Engineer: The target is a CBS domain containing protein from Chrysiogenaceae, with this sequence: MTTAKDIMSTSPICVAPDHSIKDTARLFLEKDISGAPVLDASGKLVGIITKKDIIDTIKELKLPRMINLFDAIIYLENTEEYNHELGKISAVQVAEAMTRKVVTVDPQTDIAKVAGILSESHVHMVPVVDEGNRVQGIVSTTDIMRAIAYDNGNKGDNQ

The starting design is a 64-residue minibinder: QDRLILLLIFLLMDPDMSEEELERFEKMFEKQAEKMGEEYPEEVERLLEIFKKIMRRRREARRR

Here is the predicted structure of the unmutated complex.
């Protein structure tokens, strides 16, 4: 029986709640990851932040119309006001954008059950935590697909 | 698509990026856009137009 511990990414990249979403976005881009657990100062899981969380936070903040990224990025003239408002957005903290109700599994959870949890909860990754709520690893949909493909030769999803 | 959008957002949030960093992120964007252009040509084309405008604006500002 293959478990979450058997397929998880160990030593996952984690962030703190007081990190900026700017630095978090850079981290996701440079490390080619889609999300990270959020740990408090004691190392306990307090949330999860994803690329989508960052994107949704920017899209749904009540920003001046001059910063509507998807429909009117060039709506603004290139002005100092534009750059000033972007500076304010970049100071938004992880705690403000993260998902607080985190779906988790324990290390002994069967891979099929982990896959079911990912699907039912509509999430692309789930932290693997111990009894102390400390992160041991992360299982993503890619990890599931890779584990399944080992026996079948199939590739993972292009998500 | 989320990766392309995140790249755009990050470029907007970090106006002081070095030319080396800009080139690195430009390659990331172009590689991802080429990969996704087969399945989502209209969305990728729109994101490419936005990206090119951001890059032009950043390079013009830096040369001043």
């Amino acid at each position: 029986m293959t478990t979450a511990k058997d397929i998880m990414s160990t030593s996952p990249i984690c962030v703190a709640p007081d990190h900026s979403i700017k630095d978090t976005a850079r981290l996701f881009l440079e490390k080619d990851i889609s999300g990270a657990p959020v740990l408090d100062a004691s190392g306990k899981l307090v949330g999860i932040i994803t690329k989508k969380d960052i994107i949704d936070t920017i899209k749904e903040l009540k920003l001046p119309r001059m910063i509507n990224l998807f429909d009117a990025i060039i709506y603004l003239e290139n002005t100092e006001e534009y750059n000033h408002e972007l500076g304010k957005i970049s100071a938004v903290q992880v705690a403000e954008a993260m998902t607080r109700k985190v779906v988790t599994v324990d290390p002994q959870t069967d891979i099929a059950k982990v896959a079911g949890i990912l699907s039912e909860s509509h999430v692309h990754m789930v932290p693997v935590v111990d009894e102390g709520n400390r992160v041991q690893g992360i299982v993503s949909t890619t990890d599931i697909m890779r584990a399944i493909a080992y026996d079948n030769g199939n590739k993972g999803d292009n998500q | 698509q989320d990766r392309l959008i995140l790249l755009l957002i990050f470029l907007l949030m970090d106006p002081d990026m070095s030319e080396e960093e800009l080139e690195r992120f430009e390659k990331m964007f172009e590689k991802q856009a080429e990969k996704m252009g087969e399945e989502y040509p209209e969305e990728v084309e729109r994101l490419l137009e936005i990206f090119k405008k951001i890059m032009r604006r950043r390079r013009e500002a830096r040369r001043r």

How does it sit on the target?

Analyst: Every structure and outcome we discuss is a computed prediction, and none is a measurement. The binder has three helices, and the first makes most of the contacts. Its Leu6, Leu7 and Phe10 gather around target Leu29, its Ile5 and Ile9 lie against target Ile55, and its Met13 reaches target Lys22. The second helix adds Phe25 against target Leu29, along with salt bridges to target Arg26 and Glu30. The third meets target Ile73 and Ile74.

Engineer: Binder Met28, in the second helix, only grazes target Leu29. Can methionine 28 to isoleucine be regarded as beneficial for engagement of the target?

Analyst: No, it is predicted to be detrimental, so the starting design stays. The mutant has no reliable placement on the target, leaving no contacts to interpret. A stiffer, branched side chain may fit here less easily than flexible methionine.

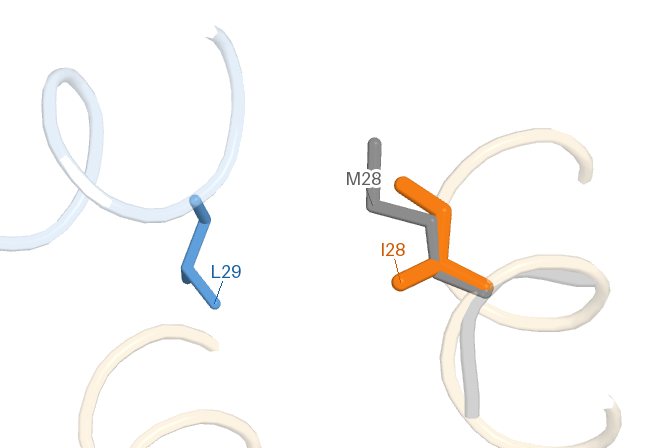
Methionine 28 to isoleucine, overlaid on the earlier pose by target Leu29, with the old side chain gray, the new one orange and target residues blue. The close-ups each come from a single predicted structure, whose polar contacts are dashed; the discussion ignores those that don't recur across predictions.

Engineer: Binder Phe10, in the first helix, rests against target Lys22, Arg26 and Leu29. Is the phenylalanine 10 to tyrosine mutant a stronger binder?

Analyst: Yes, it is predicted to be stronger, and it becomes the best design so far. The ring keeps those contacts and gains a hydrogen bond to target Arg26, while binder Met28 settles against target Leu29. Tyrosine probably suits a spot where a hydrophobic patch meets charged groups.

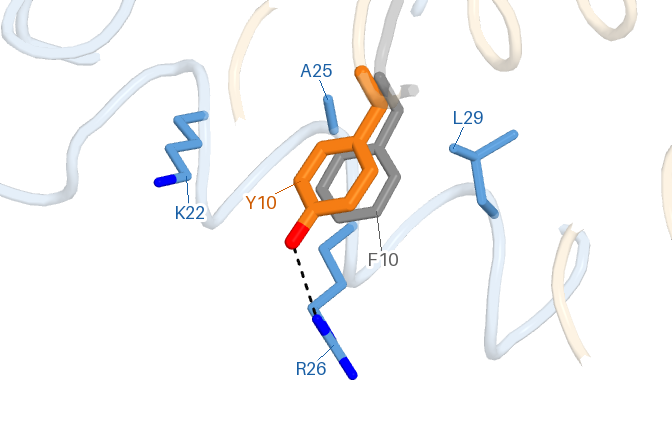
Phenylalanine 10 to tyrosine, with target Lys22, Ala25, Arg26 and Leu29.

Engineer: In the first helix, binder Arg3 touches target Leu29, hydrogen bonds to its backbone and forms a salt bridge with target Asp32. Binder Ile5 touches target Ile55. Would arginine 3 to lysine with isoleucine 5 to glutamate leave binding unaffected?

Analyst: No, predicted binding would rise, and both replacements carry forward. Binder Lys3 keeps only the salt bridge, Glu5 forms another with target Lys59, and binder Leu6 and Ile9 gain contact with target Ile55. The new charge pair or the closer packing may help, but neither replacement can be credited alone.

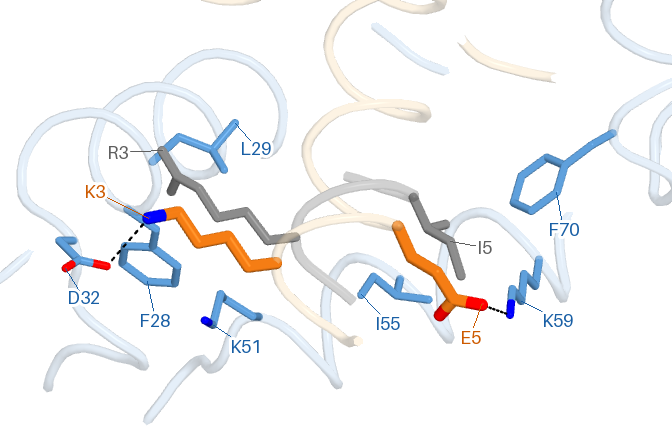
Arginine 3 to lysine and isoleucine 5 to glutamate, with target Leu29, Asp32, Ile55 and Lys59.

Engineer: Binder Ile9, in the same helix, lies on target Ile55 and Ile58. With isoleucine 9 to lysine, is binding tightened or loosened?

Analyst: Greatly loosened, by the look of the prediction, so isoleucine stays. No dependable binding arrangement emerges. The likely cost is pushing a charge into a hydrophobic patch, where it gives up water and finds no partner.

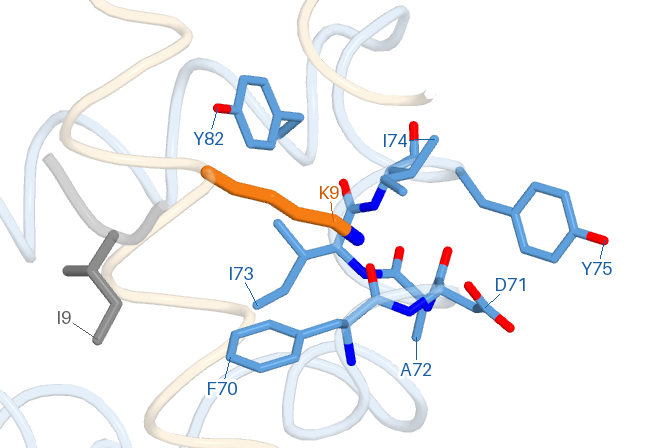
Isoleucine 9 to lysine, overlaid on the earlier pose, with target Phe70, Ile73, Ile74 and Tyr82.

Engineer: Binder Glu5 now pairs with target Lys59. Does the glutamate 5 to tyrosine mutant bind more poorly than the best design so far, as my colleague thinks?

Analyst: No, predicted binding is comparable, and glutamate stays. Tyrosine gives up the salt bridge and leans on target Phe70, so one interaction may make up for the other.

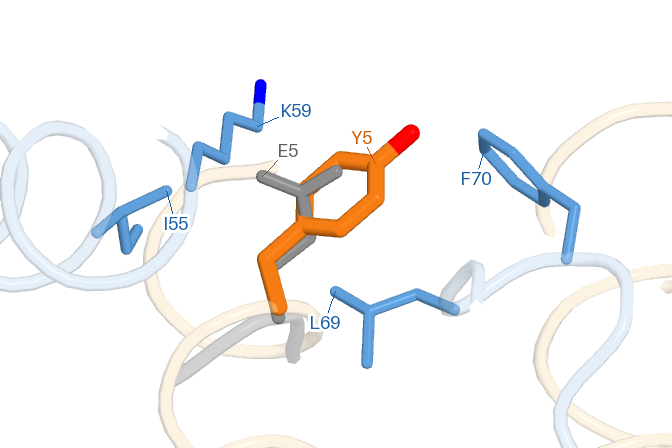
Glutamate 5 to tyrosine, with target Ile55, Lys59, Leu69 and Phe70.

Engineer: Starting again from that salt bridge to target Lys59, can glutamate 5 to threonine be regarded as beneficial?

Analyst: No, it is computed to be inconsequential and is not adopted. Threonine touches target Ile55 instead. With charged, aromatic and small polar residues faring alike, this position seems to have several ways to meet the target, and the salt bridge looks dispensable.

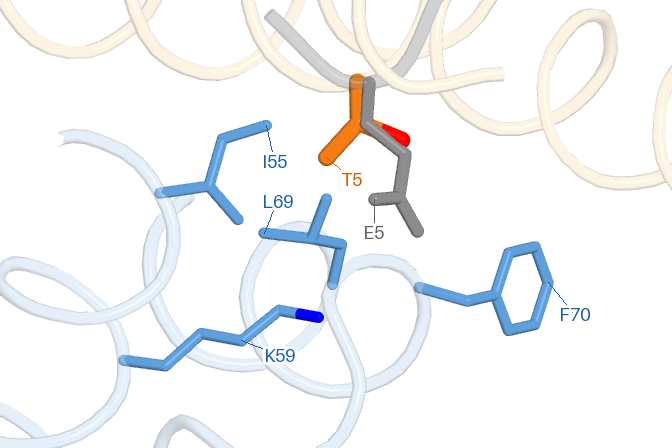
Glutamate 5 to threonine, with target Ile55, Lys59, Leu69 and Phe70.

Engineer: Binder Met13 ends the first helix against target Lys22 and Ile89. Asp14, in the following loop, touches that lysine and pairs with its charge. Does methionine 13 to aspartate with aspartate 14 to threonine make a stronger binder?

Analyst: No, it is predicted to be a far weaker binder, and neither is kept. The mutant cannot be placed with confidence. It removes both a hydrophobic side chain and an established salt bridge partner, and either loss could be responsible.

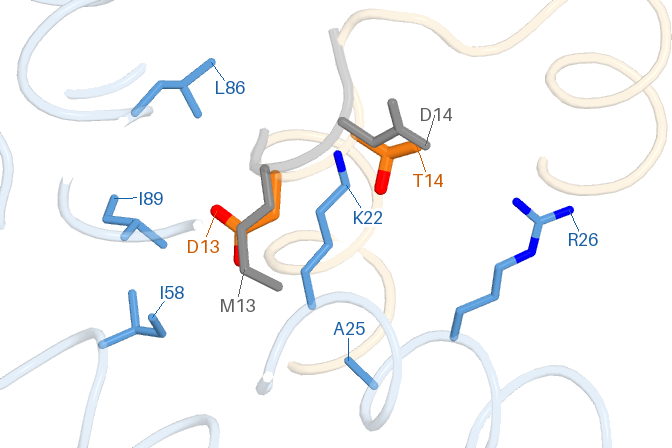
Methionine 13 to aspartate and aspartate 14 to threonine, overlaid on the earlier pose, with target Lys22, Arg26 and Ile89.

Engineer: While binder Met13 touches target Lys22 and Ile89, Met36 in the binder's second helix has no lasting target contact. Would methionine 13 to leucine with methionine 36 to leucine leave binding unaffected?

Analyst: No, predicted binding would drop sharply, so both methionines stay. Binder Leu13 touches the same residues, and binder Arg46 gains a salt bridge to target Asp71, so the contacts do not explain the drop. Leucine might fit poorly at the interface or within the binder itself.

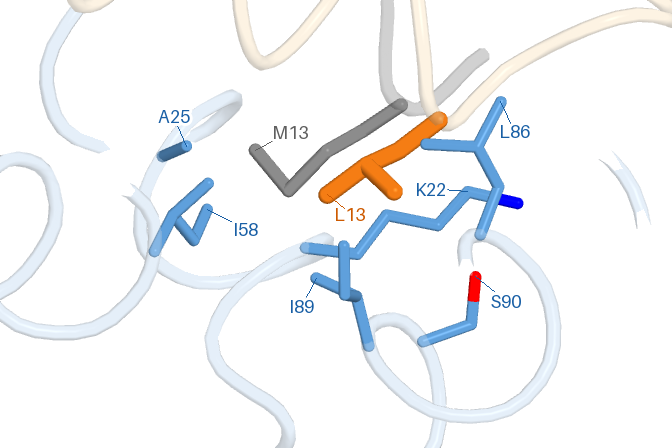
Methionine 13 to leucine, with target Lys22, Leu86 and Ile89.

Engineer: Now pair methionine 13 to leucine, again by target Lys22 and Ile89, with phenylalanine 25 to glutamine, which removes a second-helix ring from target Leu29. Is binding tightened or loosened?

Analyst: Much loosened, according to the prediction, and the pair is dropped. There is no trustworthy pose to inspect. Polar glutamine is probably a poor cover for target Leu29, but leucine at binder position 13 also appears in the previous mutant, so both remain suspects.

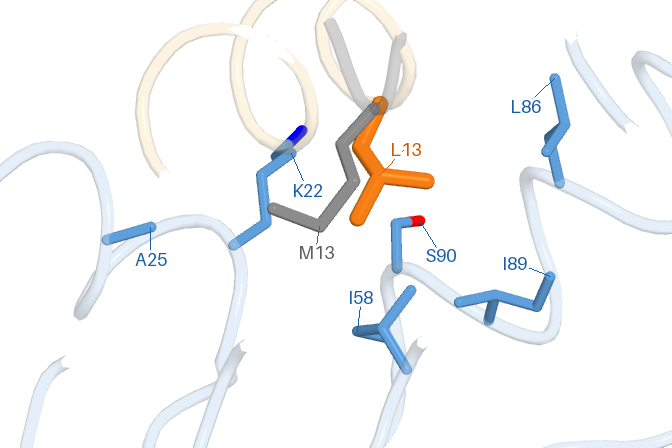
Methionine 13 to leucine, with target Lys22, Ile58, Ile89 and Ser90.

Engineer: Binder Tyr10 lies against target Lys22, Arg26 and Leu29. My colleague expects the tyrosine 10 to arginine mutant to bind more poorly than the best design so far. Is that true?

Analyst: Yes, the prediction agrees with your colleague, by a wide margin, and tyrosine stays. The mutant finds no convincing seat on the target. Arginine removes the ring and brings positive charge beside two positive target residues, which probably adds repulsion to lost packing.

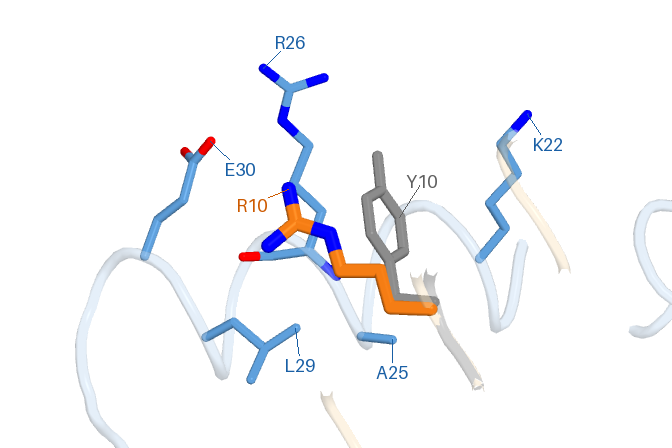
Tyrosine 10 to arginine, overlaid on the earlier pose, with target Lys22, Arg26 and Leu29.

Engineer: Binder Phe25 still covers target Leu29. Can phenylalanine 25 to glycine be regarded as beneficial?

Analyst: No, it is predicted to be highly detrimental and is discarded. Glycine makes no steady target contact, and binder Glu21 loses its salt bridge to target Arg26, although binder Tyr10 picks up target Ala25. Removing the ring probably leaves a gap over target Leu29, and glycine may also destabilize the helix.

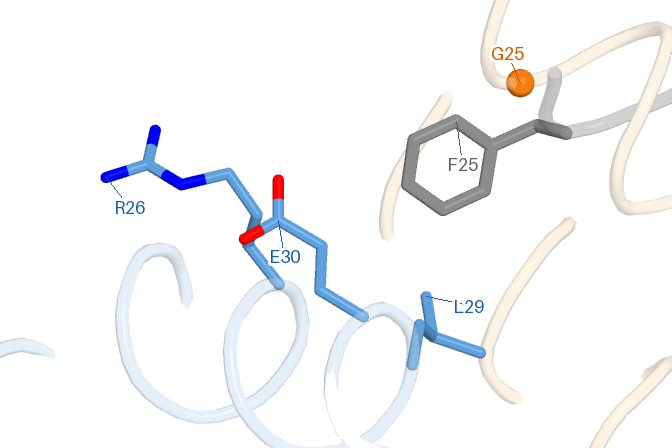
Phenylalanine 25 to glycine, with target Arg26, Leu29 and Glu30.

Engineer: In the second helix, binder Glu21 pairs with target Arg26, while binder Arg24 sits near that arginine and pairs with target Glu30. Does glutamate 21 to lysine with arginine 24 to threonine give a stronger binder?

Analyst: No, it is modelled as a weaker binder, so neither carries forward. Binder Lys21 puts a like charge near target Arg26, and Thr24 has no stable contact with the target. Losing the charge matching is a plausible cause, though the two effects cannot be separated.

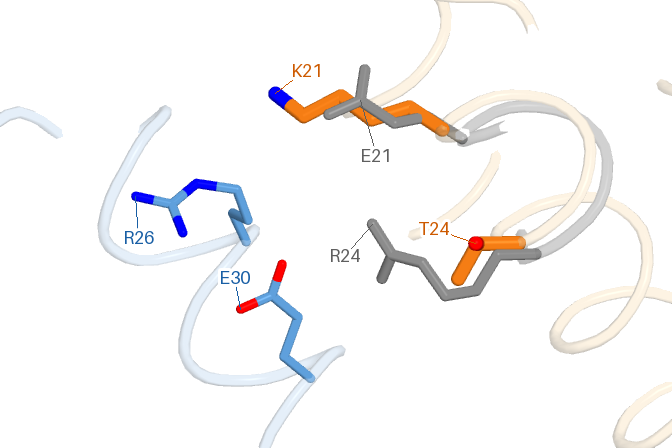
Glutamate 21 to lysine and arginine 24 to threonine, with target Arg26 and Glu30.

Engineer: Binder Leu7, in the first helix, touches target Leu29. Is it true that leucine 7 to isoleucine would leave binding unaffected?

Analyst: No, binding is expected to rise, and this becomes the best design so far. Isoleucine touches the same target residue, so the contacts offer no explanation. Its branching may simply fit the space better.

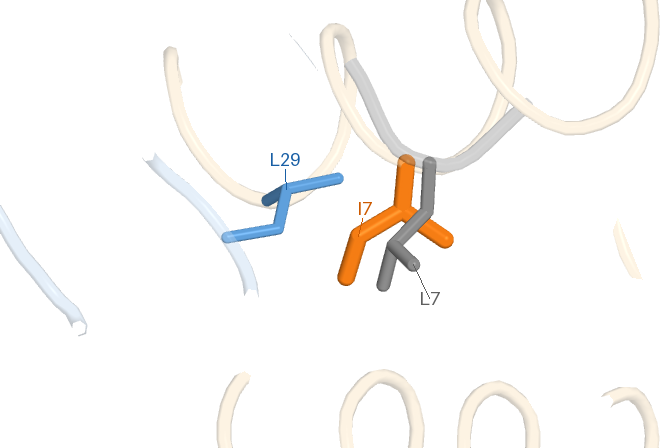
Leucine 7 to isoleucine, with target Leu29.

Engineer: Binder Leu8, also in the first helix, meets target Phe70, and binder Phe25 meets target Leu29. With leucine 8 to isoleucine and phenylalanine 25 to tyrosine, is binding tightened or loosened?

Analyst: Tightened, by the look of the model, and both are kept. Both contacts persist, and binder Tyr25 adds a hydrogen bond to target Glu30. Target Arg26 loses its salt bridge with binder Glu21, but also its unfavorable closeness to binder Arg24. Keeping the ring while adding a polar bond may help, though the isoleucine could contribute too.

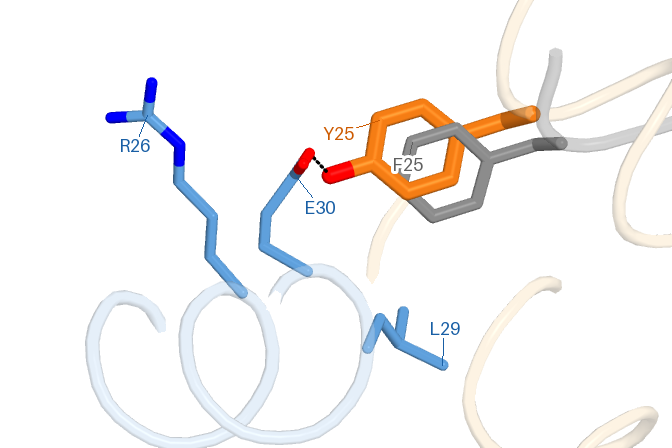
Phenylalanine 25 to tyrosine, with target Arg26, Leu29 and Glu30.

Engineer: Binder Asp2, at the start of the first helix, touches target Lys51 and Ile55. Does the aspartate 2 to glutamate mutant bind more poorly than the best design so far, as my colleague suspects?

Analyst: No, computed binding is comparable, and aspartate stays. Glutamate touches only target Ile55. Elsewhere, binder Arg46 pairs with target Asp71, and binder Ile50 meets target Ile73 and Ile74, with no clear net benefit. The helix end probably has room for either acid.

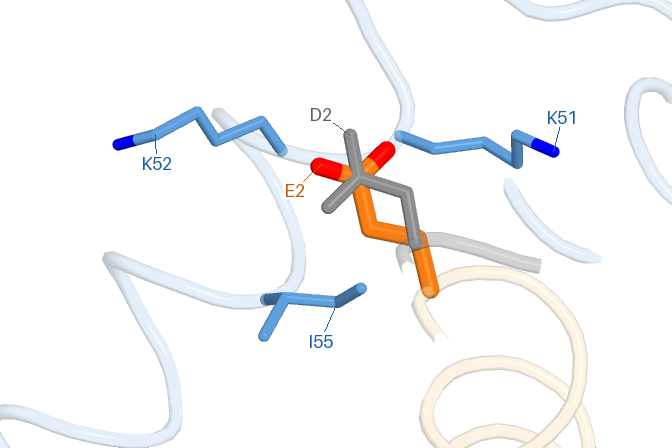
Aspartate 2 to glutamate, with target Lys51, Lys52 and Ile55.

Engineer: Binder Ile54, in the third helix, has no consistent contact with the target. Can isoleucine 54 to valine be regarded as beneficial?

Analyst: No, it is predicted to be inconsequential, so isoleucine remains. Valine makes no steady contact either, and a small trim outside the main interface presumably changes little.

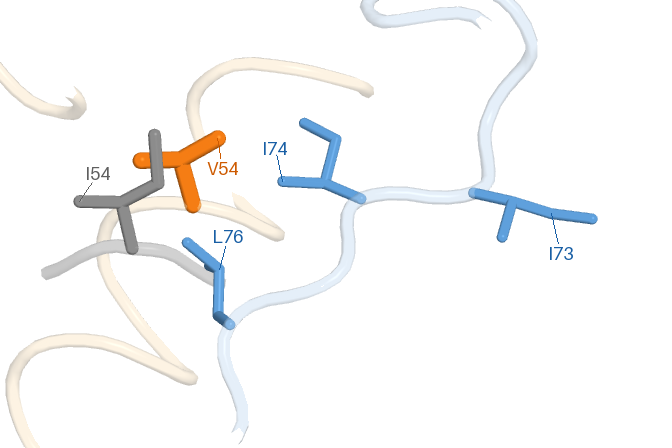
Isoleucine 54 to valine, with target Ile73, Ile74 and Leu76.

Engineer: Binder Leu12, late in the first helix, rests on target Leu69, and binder Pro15, in the loop, rests on target Leu86. Is the mutant with leucine 12 to arginine and proline 15 to methionine a stronger binder?

Analyst: No, it is predicted to be far weaker and is set aside. The binder shifts, with its Arg12 just brushing target Phe70 and Leu86, and its Met15 hardly reaching that leucine. Binder Asp2, Ile9 and Asp14 lose interactions with target Lys51, Ile58 and Lys22, respectively. A charge on hydrophobic surface, a loop without proline's rigidity, or both could be the cause.

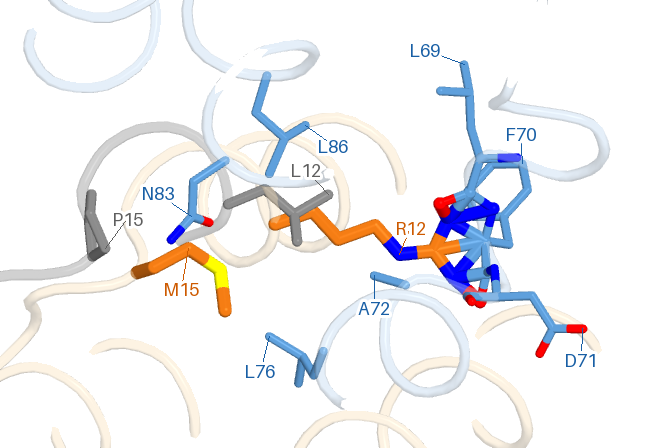
Leucine 12 to arginine and proline 15 to methionine, with target Leu69, Phe70 and Leu86.

Engineer: Binder Ile7 touches target Leu29, and binder Leu12 touches target Leu69. Would isoleucine 7 to phenylalanine with leucine 12 to glutamate leave binding unaffected?

Analyst: No, predicted binding would drop steeply, and neither is kept. The mutant's position on the target is uncertain. The ring may crowd target Leu29, or the acid may be poorly tolerated against target Leu69, but the pair does not tell us which.

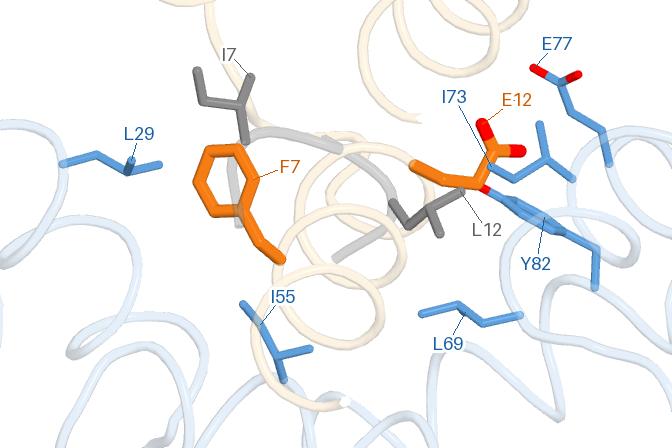
Isoleucine 7 to phenylalanine and leucine 12 to glutamate, overlaid on the earlier pose, with target Leu29, Ile55 and Leu69.

Engineer: Which design is best overall?

Analyst: It combines arginine 3 to lysine, isoleucine 5 to glutamate, leucine 7 to isoleucine, leucine 8 to isoleucine, phenylalanine 10 to tyrosine and phenylalanine 25 to tyrosine. It is predicted to bind far better than the start, with a confidently modelled interface. Its sequence is: QDKLELIIIYLLMDPDMSEEELERYEKMFEKQAEKMGEEYPEEVERLLEIFKKIMRRRREARRR

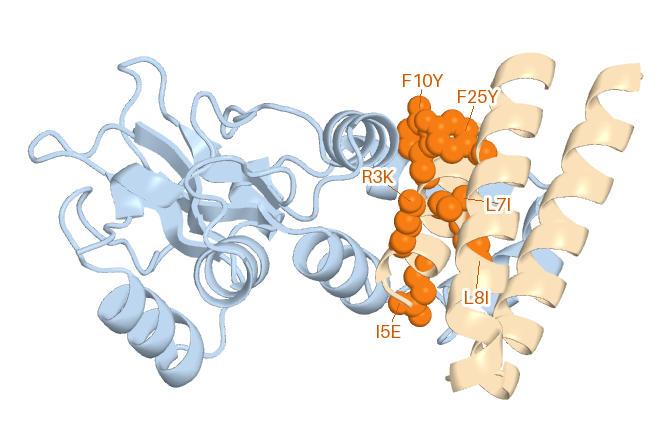
The whole final complex, with the target pale blue, the binder pale orange and side chains that differ from the start as orange spheres.

Engineer: What does this target want from a binder?

Analyst: The predictions favor a hydrophobic helix face with polar partners at its rim. Binder Leu6, Ile7 and Ile9 cover the patch formed by target Leu29, Ile55 and Ile58, while binder Ile8, Leu12 and Met13 extend the cover to target Phe70, Leu69 and Ile89. Isoleucine is preferred to leucine at binder position 7. Positions 10 and 25 favor aromatic rings beside target Leu29. Tyrosines there can also hydrogen bond to target Arg26 and Glu30, though only the bond to Glu30 appears in the final model. At the rim, binder Lys3, Asp14 and Arg24 complement target Asp32, Lys22 and Glu30. Binder position 5 accepts varied side chains, and positions 2 and 54 tolerate conservative replacements.

The predictions disfavor positive charge at binder positions 9 and 10, glycine at 25 and isoleucine at 28. On the weaker evidence of paired replacements, they also argue against charging Leu12, replacing Met13 even with leucine, or facing target Arg26 with a lysine at binder position 21.